Q: The target is a SpoVT-AbrB domain-containing protein from Eubacteriales: MPQMNKGGKFIFGKSLIRTDGTLRIPPQAMEEYHIADEGKVYLFTGSKITGGFCVTRKGLLHPSKLGHILDDTPPLLDYSAGSGEFIKYKGRSYCWVEISQEGQILLTKKMMDFLKVRPGMELLSIRSSDIAFTMGAKGPLLEKAENYDGEIPLF

The starting minibinder is: SKEERIESFISKTEETIKKIRKIDPEGKSKKFARLVKRFEKAKKGATVPEQSVLKLEKVVILLQYAEEELKEEKKEANQ

Backbone model:
Amino acid sequence: MPQMNKGGKFIFGKSLIRTDGTLRIPPQAMEEYHIADEGKVYLFTGSKITGGFCVTRKGLLHPSKLGHILDDTPPLLDYSAGSGEFIKYKGRSYCWVEISQEGQILLTKKMMDFLKVRPGMELLSIRSSDIAFTMGAKGPLLEKAENYDGEIPLF
Amino acid sequence: SKEERIESFISKTEETIKKIRKIDPEGKSKKFARLVKRFEKAKKGATVPEQSVLKLEKVVILLQYAEEELKEEKKEANQ
């Protein structure tokens, strides 16, 4: 189910939260968003439906209609906030982390506790918008993906 | 190397299985029995595709959680 159905979401794949807290962004999401180009990404809390978190980068977020998030949180804009430290802004919480050229990020124990995820979970990578994608920890789309007869690539 | 990672995951998993069998010697945990079956299946596939290595790592993690849960259940039963 990597393709969208009528009115559905595109699925990039699944990502395993590994023993050391690392996970790899699926290559298709890497390519679509150029998510590793800046060496850093923003993570923000997922919806009540998907849980987990969403991913964007400065070059996508700042010029968008949501760029005010960074203008109103200078420690996120200039990365002077501690890596993985969440800052609340209008109902969502945001942090930044480093990302490797291969698409690997590290979720620290504090981050995982805050996001309500843990090692061994498979997060579903879903196109959310032109500026962000979701790494979903729960919800109907994840349940459909787990029952899908075909192969959804695991990273 | 990939082969060293695979061997490390297999060895760690077999150690965890031994520990769980000492905690649950009669094999009452259906979750444990299911995870052992998944481990044996993943072990057979671990020498080839990268996705198989990830599935093996996931089973290692799930067995470690099962060990922790059984230890807590035994500790509570002894209080």
């Amino acid at each position: 189910m990597p393709q969208m159905n009528k009115g559905g979401k595109f699925i990039f794949g699944k990502s395993l939260i590994r023993t050391d807290g690392t996970l790899r962004i699926p290559p298709q999401a890497m390519e679509e968003y150029h998510i590793a180009d800046e060496g850093k990404v923003y993570l923000f809390t997922g919806s009540k439906i998907t849980g987990g978190f969403c991913v964007t980068r400065k070059g996508l977020l700042h010029p968008s209609k949501l760029g005010h998030i960074l203008d109103d949180t200078p420690p996120l804009l200039d990365y002077s906030a501690g890596s993985g430290e969440f800052i609340k802004y209008k109902g969502r919480s945001y942090c930044w982390v480093e990302i490797s050229q291969e698409g690997q990020i590290l979720l620290t124990k504090k981050m995982m506790d805050f996001l309500k995820v843990r090692p061994g979970m498979e997060l579903l990578s879903i196109r959310s918008s032109d500026i962000a994608f979701t790494m979903g920890a729960k919800g109907p789309l994840l349940e459909k993906a787990e029952n899908y007869d075909g192969e959804i690539p695991l990273f | 190397s990939k082969e060293e990672r695979i061997e490390s995951f297999i060895s760690k998993t077999e150690e965890t299985i031994k520990k769980i069998r000492k905690i649950d010697p009669e094999g009452k945990s259906k979750k444990f029995a299911r995870l052992v079956k998944r481990f044996e299946k993943a072990k057979k596939g671990a020498t080839v595709p990268e996705q198989s290595v990830l599935k093996l790592e996931k089973v290692v993690i799930l067995l470690q959680y099962a060990e922790e849960e059984l230890k807590e259940e035994k500790k509570e039963a002894n209080q």

A: All structures and binding outcomes here are predictions, with no experiment behind them.

Q: The binder's Glu50, in helix 3, has no steady target contact. Does Glu50→Met weaken or strengthen the grip?

A: Neither, the predicted grip is essentially unchanged. Methionine finds no lasting contact either, so the starting design remains the incumbent, the best so far.

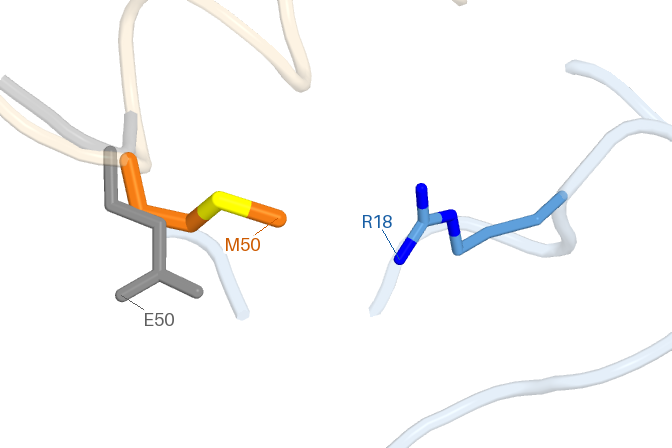
Glu50→Met is shown near target Arg18, with the old side chain gray, the new one orange and target residues blue. Each close-up shows one of several predicted models, with close polar atoms joined by dashes; only those that persist from model to model count as bonds in the text.

Q: Lys58, also in helix 3, lies against target Leu16 and forms a salt bridge with target Glu122. Does Lys58→Glu make the binder stick better?

A: No, predicted binding is worse, and no reliable pose emerges. Glutamate probably turns the attraction to Glu122 into repulsion.

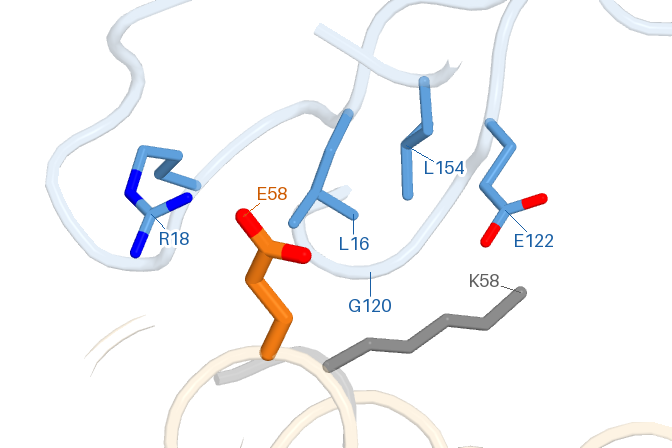
Lys58→Glu is shown with target Leu16, Arg18 and Glu122.

Q: Tyr65 in helix 3 rests on target Arg118 and Pro119, hydrogen bonding to the proline's backbone. Is Tyr65→Trp better, worse or a tie?

A: Worse in the prediction, with the binder's placement uncertain. Tryptophan is bulkier and lacks the hydroxyl, so it may not reproduce that bond.

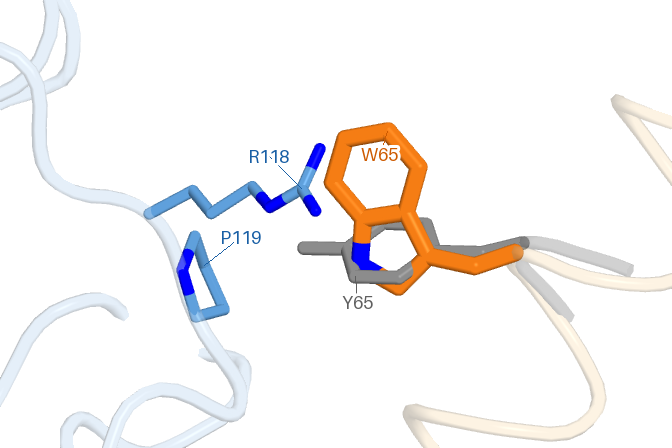
Tyr65→Trp is shown with target Arg118 and Pro119.

Q: Ile61 in helix 3 touches target Thr19, Pro119 and Gly120, while Lys58 pairs with target Glu122. Does Lys58→Ala with Ile61→Val hurt binding?

A: Yes, it is predicted to hurt, leaving no clear pose. Shortening both residues likely costs a salt bridge and some packing, though their effects cannot be separated.

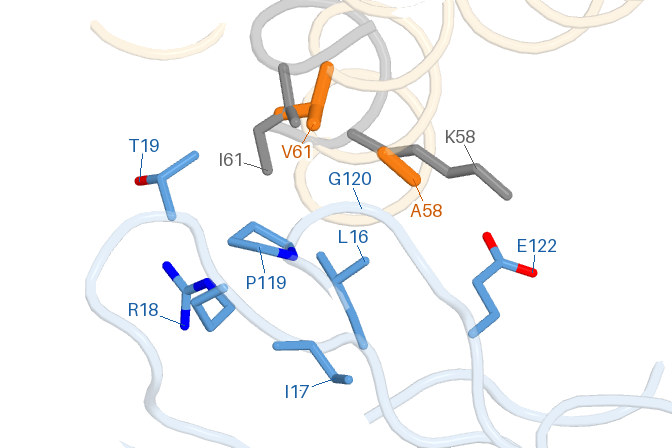
Lys58→Ala and Ile61→Val are shown with target Leu16, Thr19, Pro119, Gly120 and Glu122.

Q: Thr13 in binder helix 1 makes no consistent target contact. Does Thr13→Ser help or hurt?

A: It helps predicted binding, and Ser13 joins the incumbent. Serine makes no consistent contact either, so the contacts do not explain the gain.

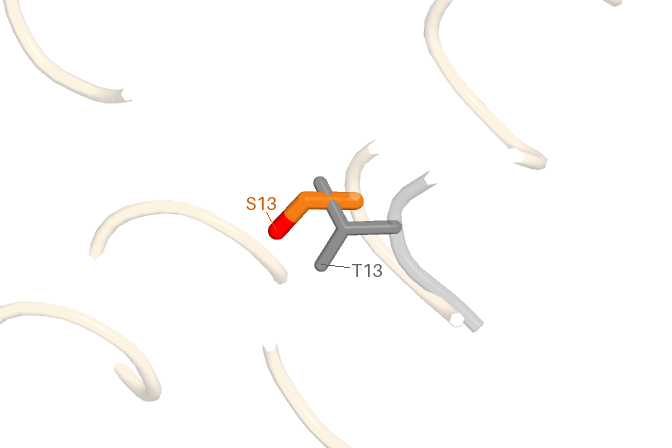
Thr13→Ser is shown, with no target residue close enough to draw.

Q: Arg5 in helix 1 sits near the target's Arg18, another positive charge. Does Arg5→Glu weaken or strengthen the grip?

A: It greatly strengthens the predicted grip and is carried forward. Glu5 forms a salt bridge with Arg18, so attraction apparently replaces repulsion.

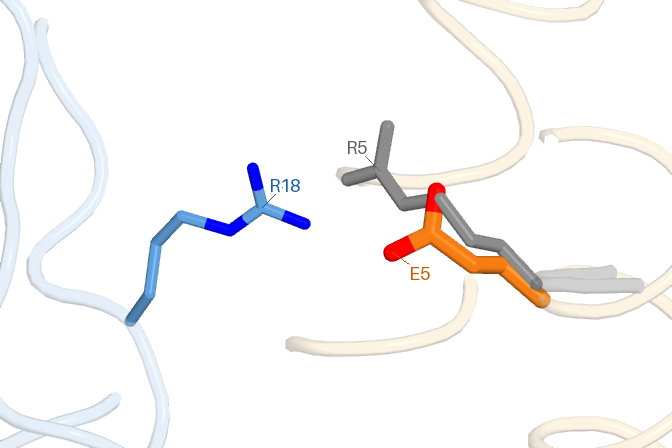
Arg5→Glu is shown with target Arg18.

Q: Pro49, in a binder loop, has no steady target contact. Glu57 in helix 3 packs and pairs with target Arg18 and hydrogen bonds to target Thr19's side chain and backbone. Does Pro49→Ser with Glu57→Asp make the binder stick better?

A: Yes, modelled binding improves, and both enter the incumbent. Ser49 has no steady contact, while Asp57 keeps those interactions and also leans on Thr19. Binder Lys58 gains a hydrogen bond to target Gly120's backbone, and Ile61 gains packing against target Arg18 and Thr19. The helix may sit more snugly, but neither change can take the credit alone.

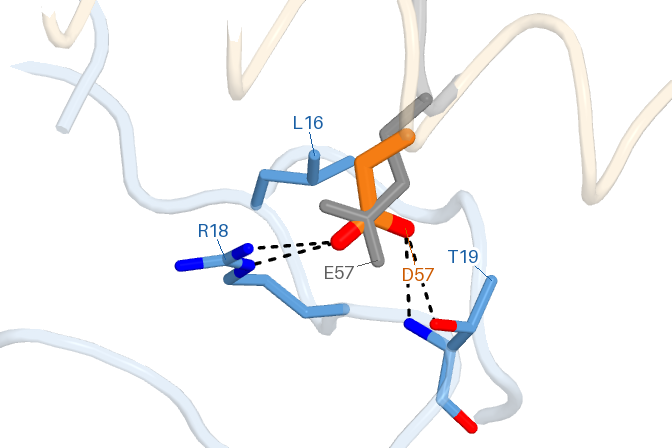
Glu57→Asp is shown with target Leu16, Arg18 and Thr19.

Q: In helix 3, Val53 grazes target Arg18, and Tyr65 contacts target Arg118 and the Pro119 backbone. Is Val53→Ile with Tyr65→Gln better, worse or a tie?

A: Worse, as computed. Ile53 still only grazes Arg18, and Gln65 just brushes Pro119. Losing tyrosine's packing and hydrogen bond is a plausible cause, though it is not isolated.

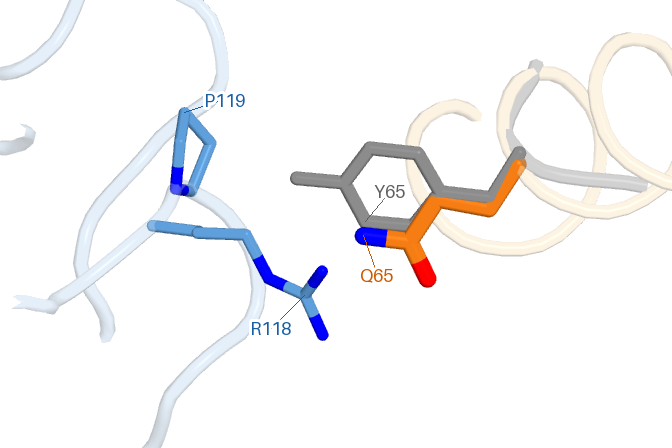
Tyr65→Gln is shown with target Arg118 and Pro119.

Q: Ile61 now nestles among target Arg18, Thr19, Pro119 and Gly120. Does Ile61→Lys hurt binding?

A: Yes, predicted binding suffers badly. The binder adopts a different pose, with Lys61 touching target Leu154 and hydrogen bonding to its backbone. The original site probably cannot accept a long, positive side chain beside Arg18.

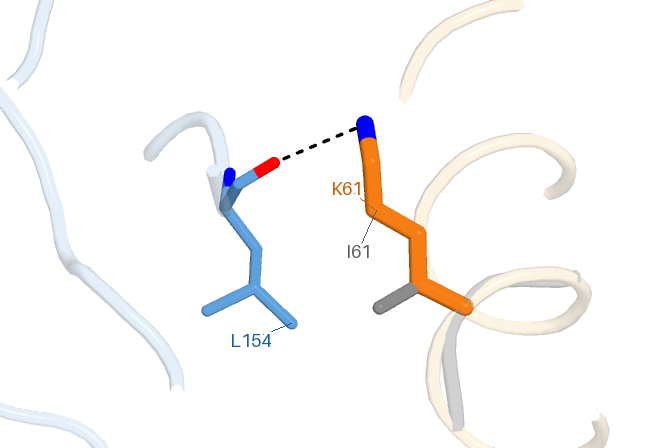
Ile61→Lys is shown with target Leu154, the old binder laid onto the new pose.

Q: Leu54 in helix 3 sits against target Leu16, Arg18, Leu154 and Phe155, and Asp57 bonds to target Arg18 and Thr19. Does Leu54→Trp with Asp57→Tyr help or hurt?

A: It hurts severely in the prediction, and no dependable pose remains. Two large rings may crowd the site, and tyrosine cannot keep the salt bridge. Either change could be responsible.

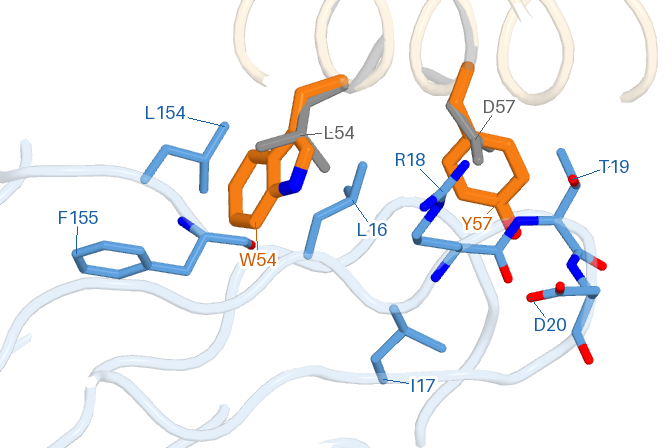
Leu54→Trp and Asp57→Tyr are laid onto the earlier pose, with target Leu16, Arg18, Thr19, Leu154 and Phe155.

Q: In this incumbent, Glu50 lightly touches target Arg18. Does Glu50→Met weaken or strengthen the grip here?

A: Neither, the computed grip is about the same, and the incumbent stays. Methionine touches Arg18 just as lightly, suggesting a peripheral position.

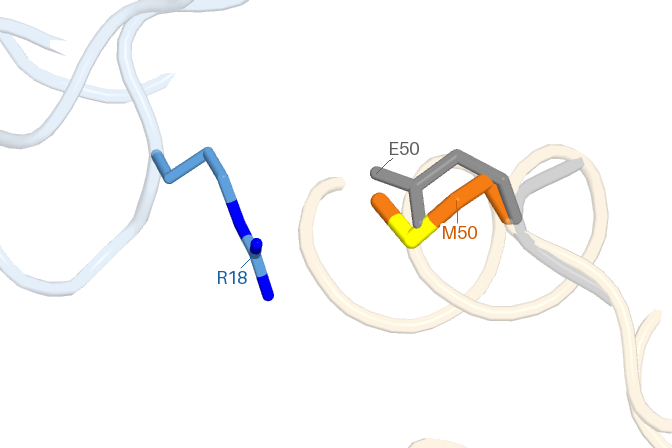
Glu50→Met is shown with target Arg18.

Q: Does Leu54→Lys, at the contact with target Leu16, Arg18, Leu154 and Phe155, make the binder stick better?

A: No, predicted binding is far worse, with no trustworthy pose. The likely cost is burying a positive charge in a mostly hydrophobic patch beside Arg18.

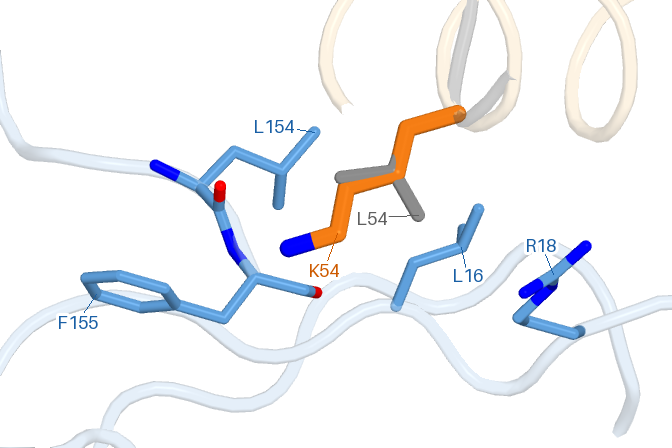
Leu54→Lys is laid onto the earlier pose, with target Leu16, Arg18, Leu154 and Phe155.

Q: Glu5 pairs with target Arg18, and Ile61 fits against target Arg18, Thr19, Pro119 and Gly120. Is Glu5→Ser with Ile61→Tyr better, worse or a tie?

A: Far worse as modelled, and the binder cannot be placed with confidence. Serine gives up the charge pair and tyrosine may be too large, but their shares of the loss are unknown.

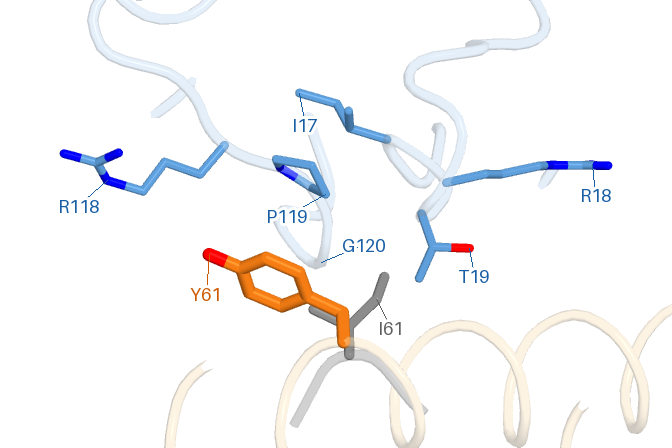
Ile61→Tyr is shown with target Arg18, Thr19, Pro119 and Gly120.

Q: Glu5→Asp and Leu54→Arg together alter that salt bridge and the contact with the target's hydrophobic patch. Do they hurt binding?

A: Yes, expected binding falls sharply, without a settled pose. Aspartate keeps the negative charge, so arginine is the likelier culprit, echoing lysine at position 54, though this variant cannot prove it.

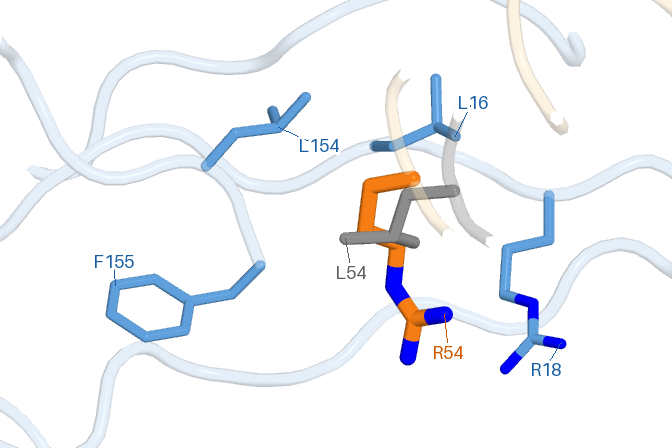
Leu54→Arg is shown with target Leu16, Arg18, Leu154 and Phe155.

Q: Glu50 skims target Arg18, while Asp57 bonds to target Arg18 and Thr19. Does Glu50→Met with Asp57→Glu help or hurt?

A: It helps predicted binding, and both are carried forward. Met50 still skims Arg18. Glu57 keeps the salt bridge and hydrogen bonds but loses packing on Thr19, and binder Ile61 leaves Arg18, so the contacts offer no clear explanation. Since Met50 alone ties, the gain likely comes from Glu57 or the combination. That also hints that the earlier paired gain owes something to Ser49.

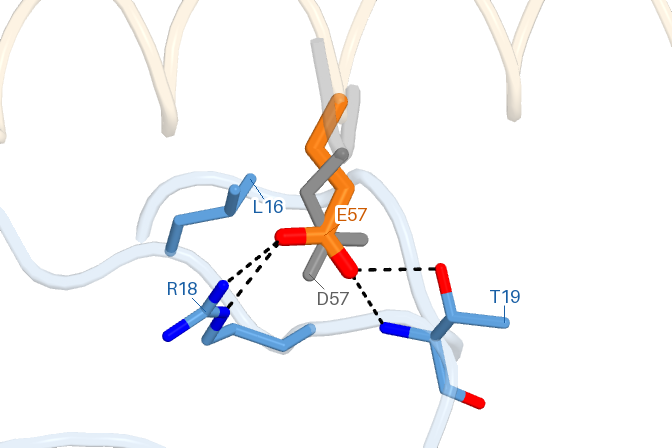
Asp57→Glu is shown with target Leu16, Arg18 and Thr19.

Q: Lys58 still lies against target Leu16 and pairs with target Glu122. Does Lys58→Ile weaken or strengthen the grip?

A: It greatly weakens the predicted grip. Isoleucine touches both residues but cannot form the salt bridge. Binder Arg38 now pairs with Glu122 and binder Glu57 reaches Leu16, apparently without making up for the missing charge at position 58.

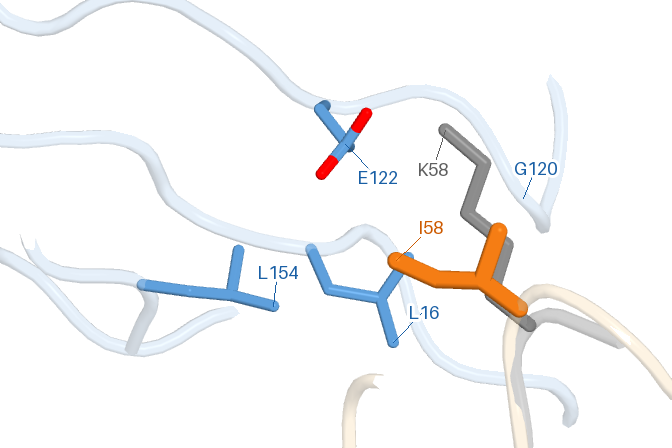
Lys58→Ile is shown with target Leu16, Gly120, Glu122 and Leu154.

Q: With Lys58 holding target Glu122, and Tyr65 holding target Arg118 and Pro119, does Lys58→Tyr plus Tyr65→Gln make the binder stick better?

A: No, computed binding is much worse, and the pose is unresolved. Losing a salt bridge and an aromatic contact together probably removes too much support.

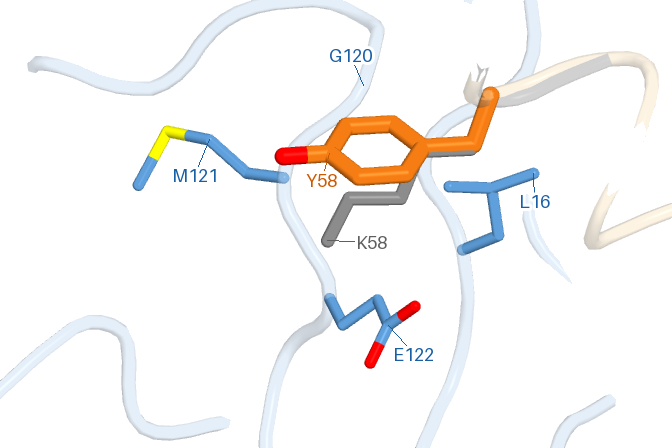
Lys58→Tyr is laid onto the earlier pose, with target Leu16, Gly120, Met121 and Glu122.

Q: Thr47, in a binder loop, has no lasting target contact. Is Thr47→Glu better, worse or a tie?

A: Far worse in the prediction. Glu47 has no lasting contact either, and binder Gln51 newly touches target Leu154. These contacts do not explain the loss, although the loop's shape might be affected.

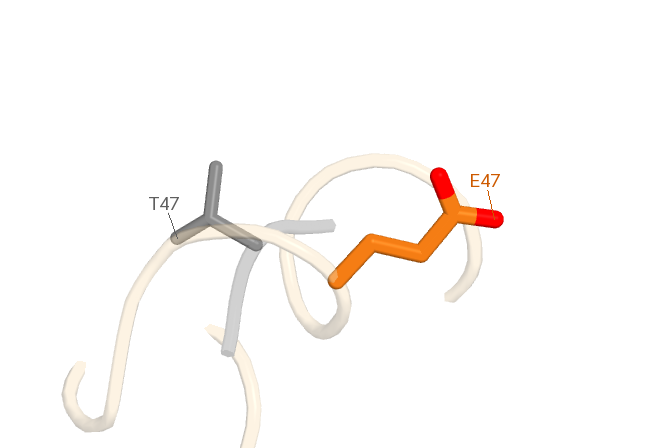
Thr47→Glu is shown, with no target residue close enough to draw.

Q: Which design is best overall?

A: The last incumbent, carrying Arg5→Glu, Thr13→Ser, Pro49→Ser and Glu50→Met, with Glu57 as at the start. It has a confidently modelled interface and is predicted to bind far better than the starting design.

Its sequence is: SKEEEIESFISKSEETIKKIRKIDPEGKSKKFARLVKRFEKAKKGATVSMQSVLKLEKVVILLQYAEEELKEEKKEANQ

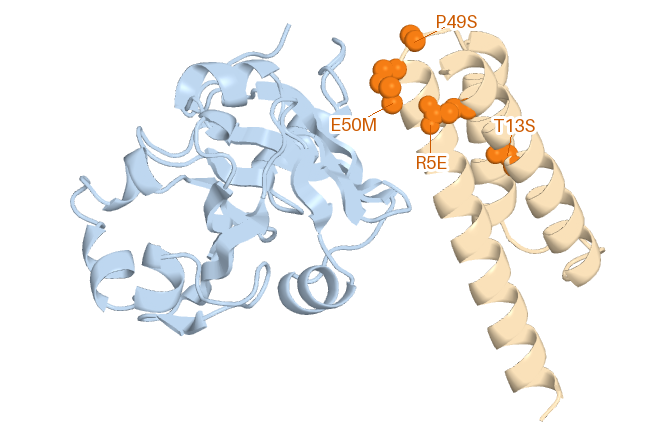
The final complex is shown with the target pale blue, the binder pale orange and side chains that differ from the start as orange spheres.

Q: What does this target want from a binder?

A: The predictions favor acidic residues around target Arg18: glutamate at binder position 5, and glutamate, perhaps ahead of aspartate, at 57, where it also hydrogen bonds to target Thr19. Along helix 3 they favor leucine at 54 against target Leu16, Leu154 and Phe155, lysine at 58 opposite target Glu122, isoleucine at 61 against target Pro119 and Gly120, and tyrosine at 65 for target Arg118 and the Pro119 backbone.

They disfavor positive charge at binder positions 5, 54 and 61, losing it at 58, and replacing Tyr65. Large rings at 54, 57 and 61 also fare poorly, though only paired changes test them. Position 50 accepts glutamate or methionine. Away from direct contact, the predictions favor binder Ser13, possibly Ser49, and avoiding glutamate at 47.